How does a small protein grip a surface that mixes aromatic rings, exposed backbone and positive charges? The rings invite nonpolar cover, while polar groups need partners to replace any water they lose. That is the problem at this site on CcmA, the heme ABC exporter ATP-binding protein from Candidatus Paracaedibacteraceae. Every structure and outcome here comes from computing and comparing models, with nothing measured.

The target is: MGDALISNPLLHINNLSVFRDDTPILIDLSLTIKSGDWVVIRGRNGCGKSTLLKTIVGLVQPTTGGISISDYAYLGHSNGLRDSMTVGQHLKFMANWFKEPLQSTPVDHLKDLYIHQLSAGLKRQLALSQFILCHRPLWIMDEPLDNLDTQSRDFFLSIMQNHIKKGGAILQTSHELIPMSGVKEFFLDQMK

Our starting minibinder, of 63 residues, is: MDYYEEMKEVFEEALEDGSANPNNFGLGMAIIAKLDVDIDDLELLEELKEILEEIFEEYKEEQ

This is the structural model for those sequences.
């Protein structure tokens, strides 16, 4: 049995607060994510879930507190898709951007379509396909399974579960319960 | 036009929709569309990624 050293976390948040125009959005939050952790941020709509993710990835500056984060892949509320390009061009770019071989995805059969030809669910599936193609230990996702039908949702849940099994970690928001064992819930406290 | 200034403009526009992060592939997509870069030019993509990381770090320091 080795020494119980503090493991090097993939994400460490220390007493984080975020204000917008003197309005508190997040107050004194702490969270640590290590290899194998699947953390789901829960809370009522408008309680700051997306603000927390944006702050973690550097889009919003902490008012106080600190964040230490390792290598990660990030999918926010926006799918980040370009209407002027095809599905195939997006997949090829993802593979090249992550320096990975292009692999099969659920949307391969749509490769010649432009983004405006896709339903909201298909756009989300395309954006999620980056996680099939990446090798980042930490995945940060804002409501990743929204707009997916049951089959697609179950497929991406299996991808996410495999990531955890291989020692990766996931931080995501969800307004719904994630029906997977081992998920850790982090409730944003509305009491001030 | 050099890459830095045009990429900084794309980054600043991406702040509005929450995609201004080097680990968000959507920002990369916006950059290659703006610069009309061949997505198969892997050496150039790596150079653009490095420039984007510099822009992002500069943004964080200015906060």

Each round changes the incumbent, the best design so far.

We need a binder at least as good as the incumbent. Does p.Gly18Leu clear that bar? No, it is predicted to fall short. The binder's loop glycine grazes target Leu59 and Tyr74, whereas leucine rests against target Gly80. Binder Asn21 loses its hydrogen bonds to target Val57 and Tyr72, and binder Asn23 its backbone bond to target Tyr74, suggesting that the larger residue displaces the loop. Glycine stays.

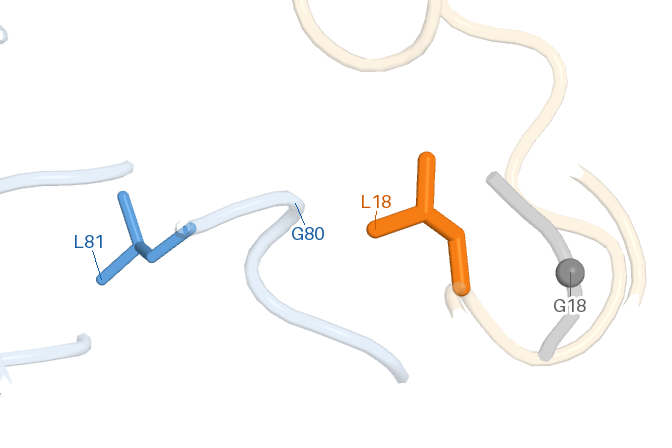
The change p.Gly18Leu by target Gly80 and Leu81, with the old binder laid onto the new pose (old side chain gray, new orange, target residues blue). Here and below, any dashes link polar atoms that lie close in one sampled model; a bond that most other predictions lack is treated as absent in the text.

Is p.Ala33Glu an upgrade or a downgrade? A predicted upgrade. In the binder's second helix, alanine scarcely reaches target Arg82 and Met85. Glutamate lies against target Arg82, forms a salt bridge with it and hydrogen-bonds to target Ser84. Its reach and negative charge probably suit this polar patch, and the variant becomes the incumbent.

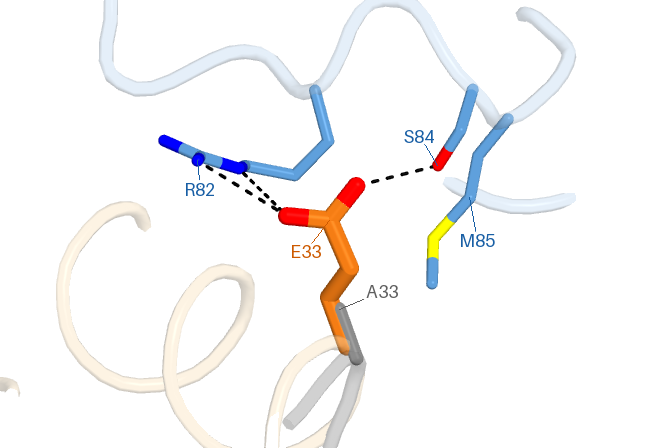
The change p.Ala33Glu with target Arg82, Ser84 and Met85.

Would ordering p.Glu46Ile give us a better binder? No, the prediction is a far worse one. Glutamate in the third helix pairs with target Lys99, while isoleucine finds no lasting partner. Binder Phe25 and Ile32 also lose some packing, so the salt bridge may help seat the wider interface. We keep glutamate.

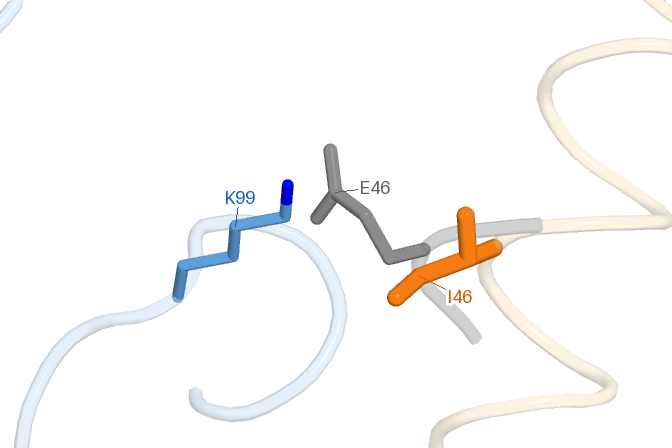
The change p.Glu46Ile with target Lys99.

Consider p.Met29Leu with p.Glu33Ala. Do they raise, lower or preserve binding? They lower it in the model. Leucine in the second helix meets the same target residues as methionine: Arg82, Met85, His90 and Phe93. Alanine gives up the bonds to target Arg82 and Ser84. Undoing that earlier gain could explain the decline, leaving leucine's own effect unknown. Neither is kept.

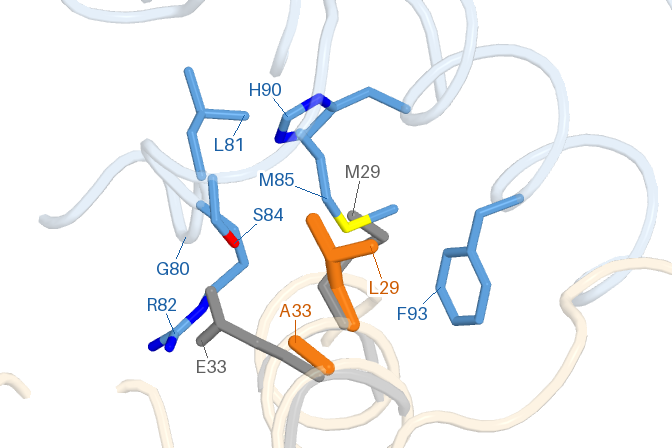
The changes p.Met29Leu and p.Glu33Ala among target Arg82, Ser84, Met85, His90 and Phe93.

Suppose we introduce p.Ser19Thr and p.Ile32Val. What happens to binding? It is expected to improve. The loop serine has no steady contact, whereas threonine brushes target Ser78 and Gly80. In the second helix, the smaller valine retains target Phe93 but lets go of target Met85 in this model. These contacts do not readily explain the gain or say which change earns it. Both carry forward.

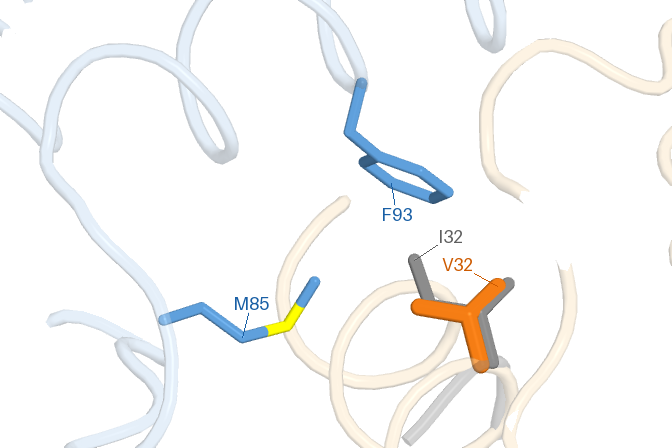
The change p.Ile32Val with target Met85 and Phe93.

If we adopt p.Asn24Thr and p.Lys60Gly, are they worth keeping? No, predicted binding declines sharply. Threonine in the loop still touches target Tyr74 but lacks asparagine's hydrogen bond to its backbone, and binder Asn23 loses its backbone bond there too. Glycine gives up lysine's contact with target Gly58, only skims target Gln61 and may loosen the third helix. Either change could be responsible.

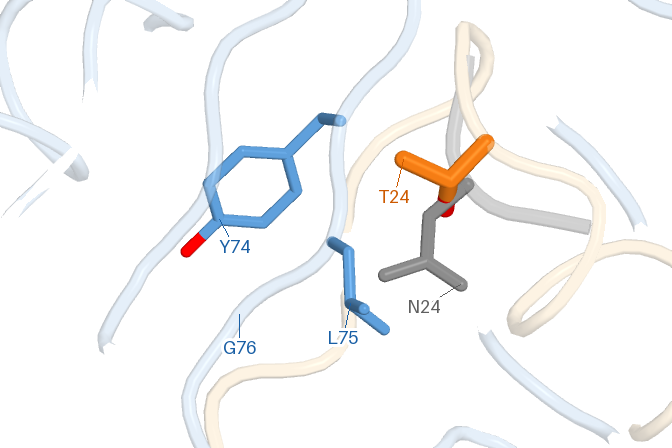
The change p.Asn24Thr beside target Tyr74, Leu75 and Gly76.

Does a variant with p.Lys49Val and p.Tyr59His at least match the incumbent? No, it is predicted to fall far short. Both changes lie in the third helix. Valine stays against target Trp97 but cannot make lysine's hydrogen bond to its backbone. Histidine hardly reaches target Leu59, where tyrosine offers both packing and a hydrogen bond to the backbone. This round cannot separate those losses, and both changes are dropped.

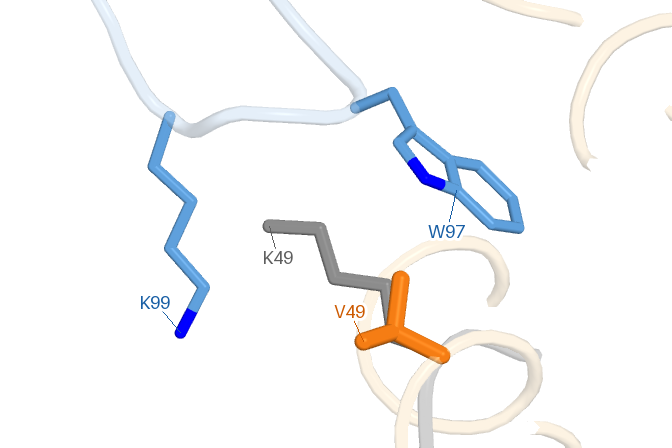
The change p.Lys49Val with target Trp97 and Lys99.

Is p.Asn21Asp with p.Phe56Trp a step up or down? A step down, by the calculation. Tryptophan in the third helix keeps target Gly58 and adds target Leu59, though binder Tyr59 loses its packing there. Aspartate in the loop keeps the bond to target Tyr72 but loses the one to target Val57's backbone, plausibly because it lacks asparagine's hydrogen-bond donor. Binder Asn23's backbone bond also goes. The incumbent stands.

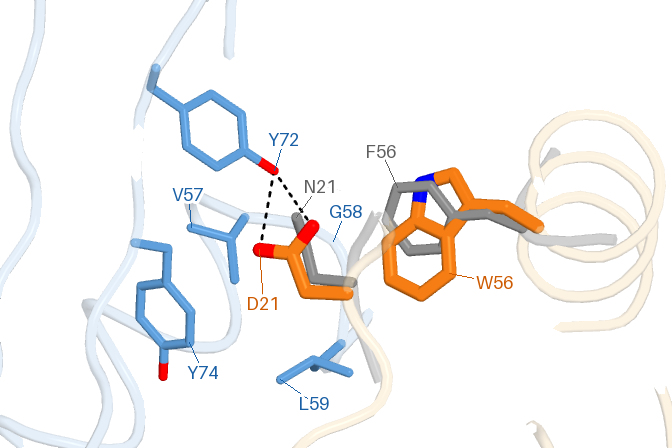
The changes p.Asn21Asp and p.Phe56Trp with target Val57, Gly58, Leu59, Tyr72 and Tyr74.

Would p.Asn23Lys with p.Glu33Trp buy us a better binder? No, a much worse one is predicted. Lysine in the loop gains a salt bridge to target Asp71, but forfeits hydrogen bonds to target Tyr72 and Arg136 and brings positive charge near that arginine. Tryptophan covers target Arg82, Ser84 and Met85 without glutamate's polar bonds. Both sites seem to lose chemical complementarity, and neither change survives.

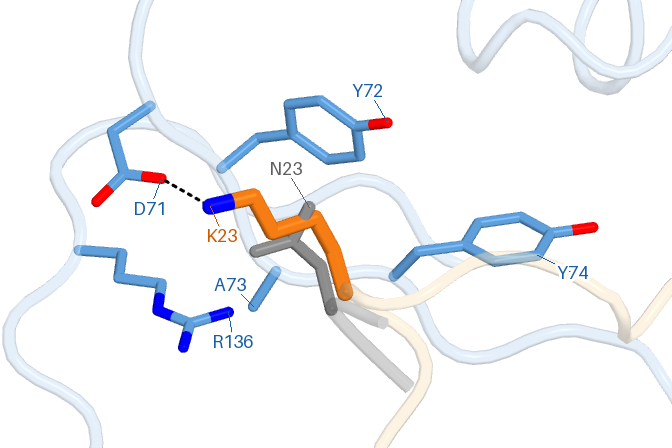
The change p.Asn23Lys near target Asp71, Tyr72, Tyr74 and Arg136.

Take p.Lys49Arg. Does it strengthen, weaken or preserve binding? It roughly preserves modelled binding. Arginine still leans on target Trp97, but loses the hydrogen bond to its backbone and approaches the like charge of target Arg136. That bond therefore looks dispensable, at least with a long side chain here. With no clear gain, lysine remains.

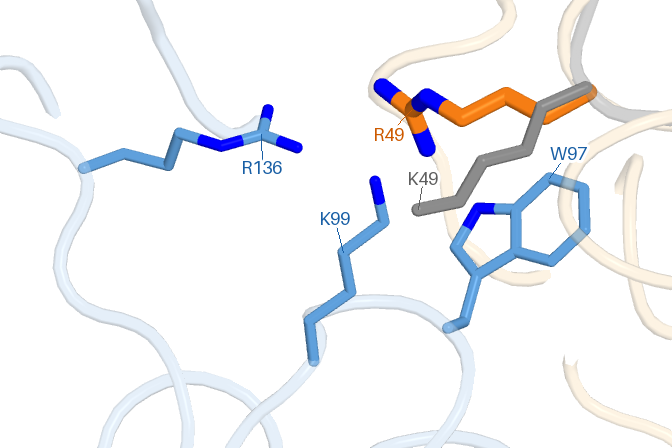
The change p.Lys49Arg with target Trp97, Lys99 and Arg136.

Imagine p.Ala20Thr in the binder's loop. What becomes of binding? It is expected to weaken. Alanine lightly touches target Leu59, whereas threonine skims target Ser78 and Arg82. Next door, binder Asn21 trades its bonds to target Val57 and Tyr72 for one to target Tyr74's backbone. As at position 18, added bulk appears to shift the loop, so alanine stays.

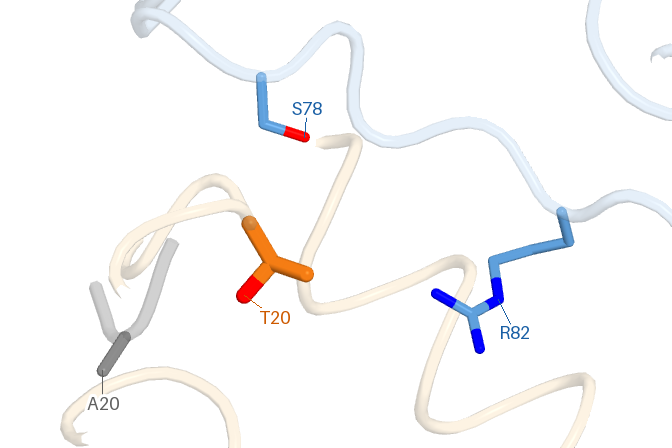
The change p.Ala20Thr by target Ser78 and Arg82, with the old binder laid onto the new pose.

Would p.Leu15Arg and p.Asp40Ala be worth retaining? No, computed binding declines. In the first helix, leucine's faint contact with target Leu59 disappears with arginine. At loop position 40, alanine removes a salt bridge to target Lys92 and a hydrogen bond to target Asn96. That loss is the more visible, but it need not be the cause.

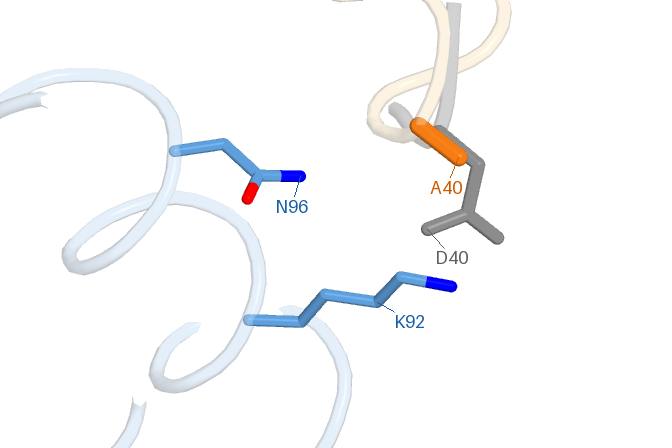
The change p.Asp40Ala with target Lys92 and Asn96.

Does p.Asp40Asn meet the incumbent's standard? Yes, it is predicted to roughly match it, so aspartate stays. Asparagine also loses the bonds to target Lys92 and Asn96, merely grazing both. They apparently contribute little, which suggests that the previous decline comes from binder Arg15 or from some other effect of alanine.

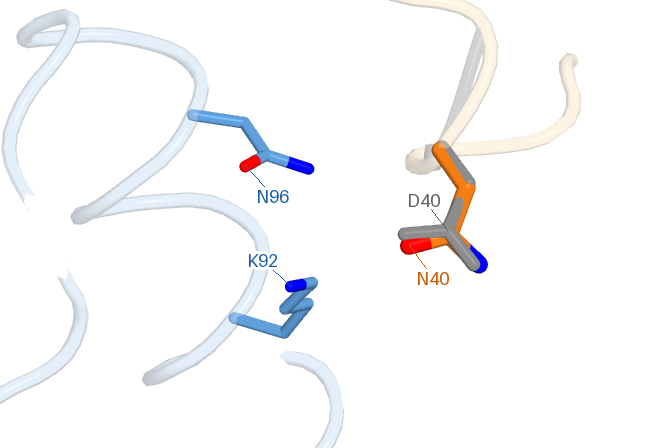
The change p.Asp40Asn with target Lys92 and Asn96.

Together, are p.Ile39Ala and p.Tyr59Glu an upgrade or a downgrade? A large predicted downgrade. Alanine preserves the loop's backbone hydrogen bond to target Asn96 but lacks isoleucine's packing against target Gln89, Lys92 and Phe93. Glutamate abandons tyrosine's hold on target Leu59. Binder Asn21, Asn23 and Asn24 also lose contacts with target Tyr74, so the disturbance seems to spread. Both changes are discarded.

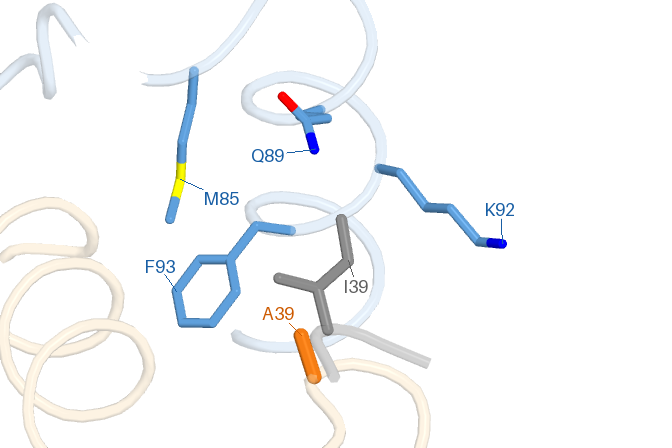
The change p.Ile39Ala among target Met85, Gln89, Lys92 and Phe93.

If we order p.Lys60Leu, do we get a better binder? No, a worse one in the model. Either side chain rests against target Gly58 from the third helix, but with leucine, binder Tyr59 loses target Leu59 and binder Ile39 loses target Phe93. The cost may therefore be indirect. Lysine is retained.

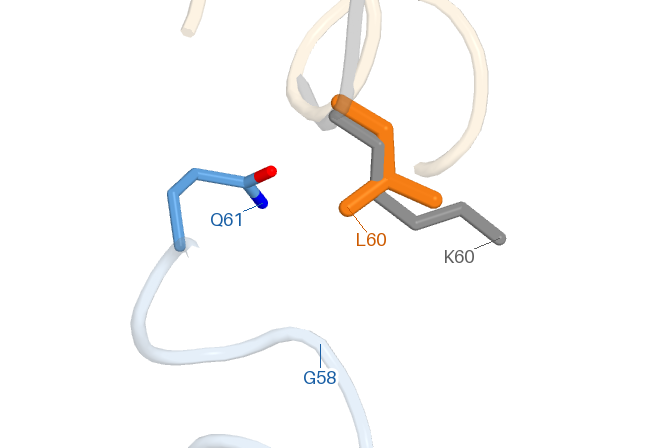
The change p.Lys60Leu with target Gly58 and Gln61.

Consider p.Asn21Asp with p.Asn23Leu. Does binding rise, fall or hold? It is predicted to fall. Aspartate again loses the bond to target Val57's backbone. Leucine stays against target Tyr72, but the hydrogen bonds from that position to target Tyr72, Tyr74 and Arg136 vanish. The loop's amides seem better suited to these polar groups, though neither change is tested alone. Both asparagines remain.

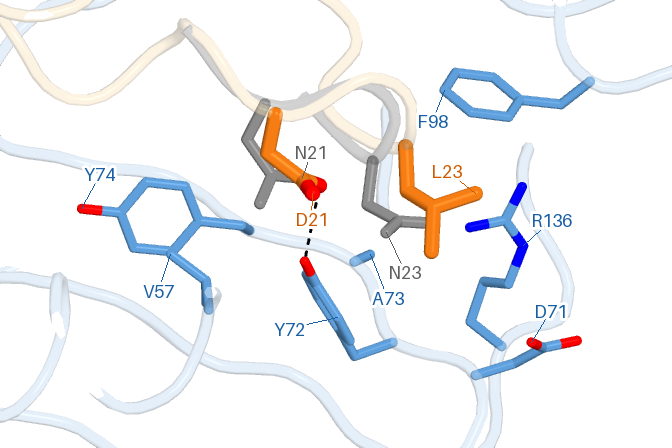
The changes p.Asn21Asp and p.Asn23Leu near target Val57, Tyr72, Tyr74 and Arg136.

Suppose we make p.Ile31Val and p.Val37Ile. How does binding respond? It is expected to improve. Position 31 lies in the second helix and position 37 in the following loop, and neither steadily touches the target before or after. Elsewhere, binder Lys49 nears target Arg136 and binder Tyr59 loses packing against target Leu59, so the contacts do not explain the gain. Repacking within the binder is one possibility. Both changes are kept.

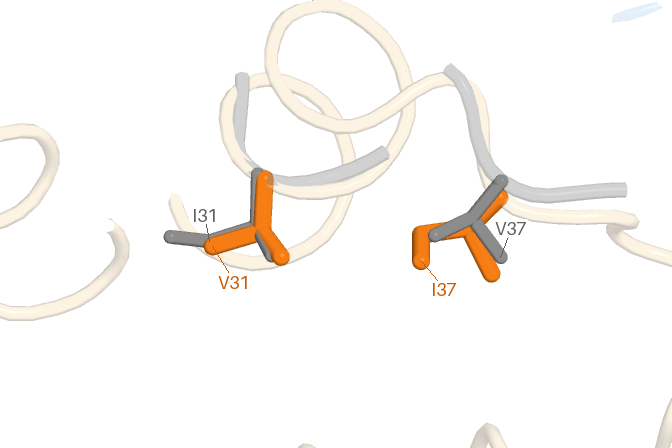
The changes p.Ile31Val and p.Val37Ile, with no target residue close enough to draw.

This incumbent is the best design overall, predicted to bind far better than the start and with a confidently modelled interface. It carries p.Ser19Thr, p.Ile31Val, p.Ile32Val, p.Ala33Glu and p.Val37Ile.

Its sequence is: MDYYEEMKEVFEEALEDGTANPNNFGLGMAVVEKLDIDIDDLELLEELKEILEEIFEEYKEEQ

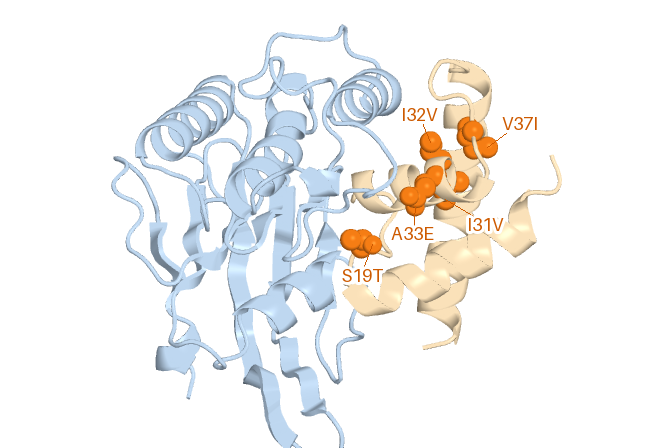
The final complex, with the target pale blue, the binder pale orange and side chains that differ from the start as orange spheres.

What, then, does this target want? The predictions favor a nonpolar center, with binder Phe25, Met29, Val32 and Ile39 gathered around target Phe93, although Phe25 itself is never varied. Around it, they favor glutamates at binder positions 33 and 46, facing target Arg82 and Lys99, each supported by a single change. Paired changes suggest keeping binder Asn21, Asn23 and Asn24 to hydrogen-bond along the target strand bearing Tyr72 and Tyr74, and binder Tyr59 to reach target Leu59's backbone. The binder tolerates asparagine at 40 and arginine at 49, so some modelled bonds appear expendable.

The predictions argue against added bulk at binder positions 18 and 20, against replacing either of those glutamates with a nonpolar residue, and against leucine in place of binder Lys60. They also leave room for conservative changes away from the target, which can help without making any contact of their own.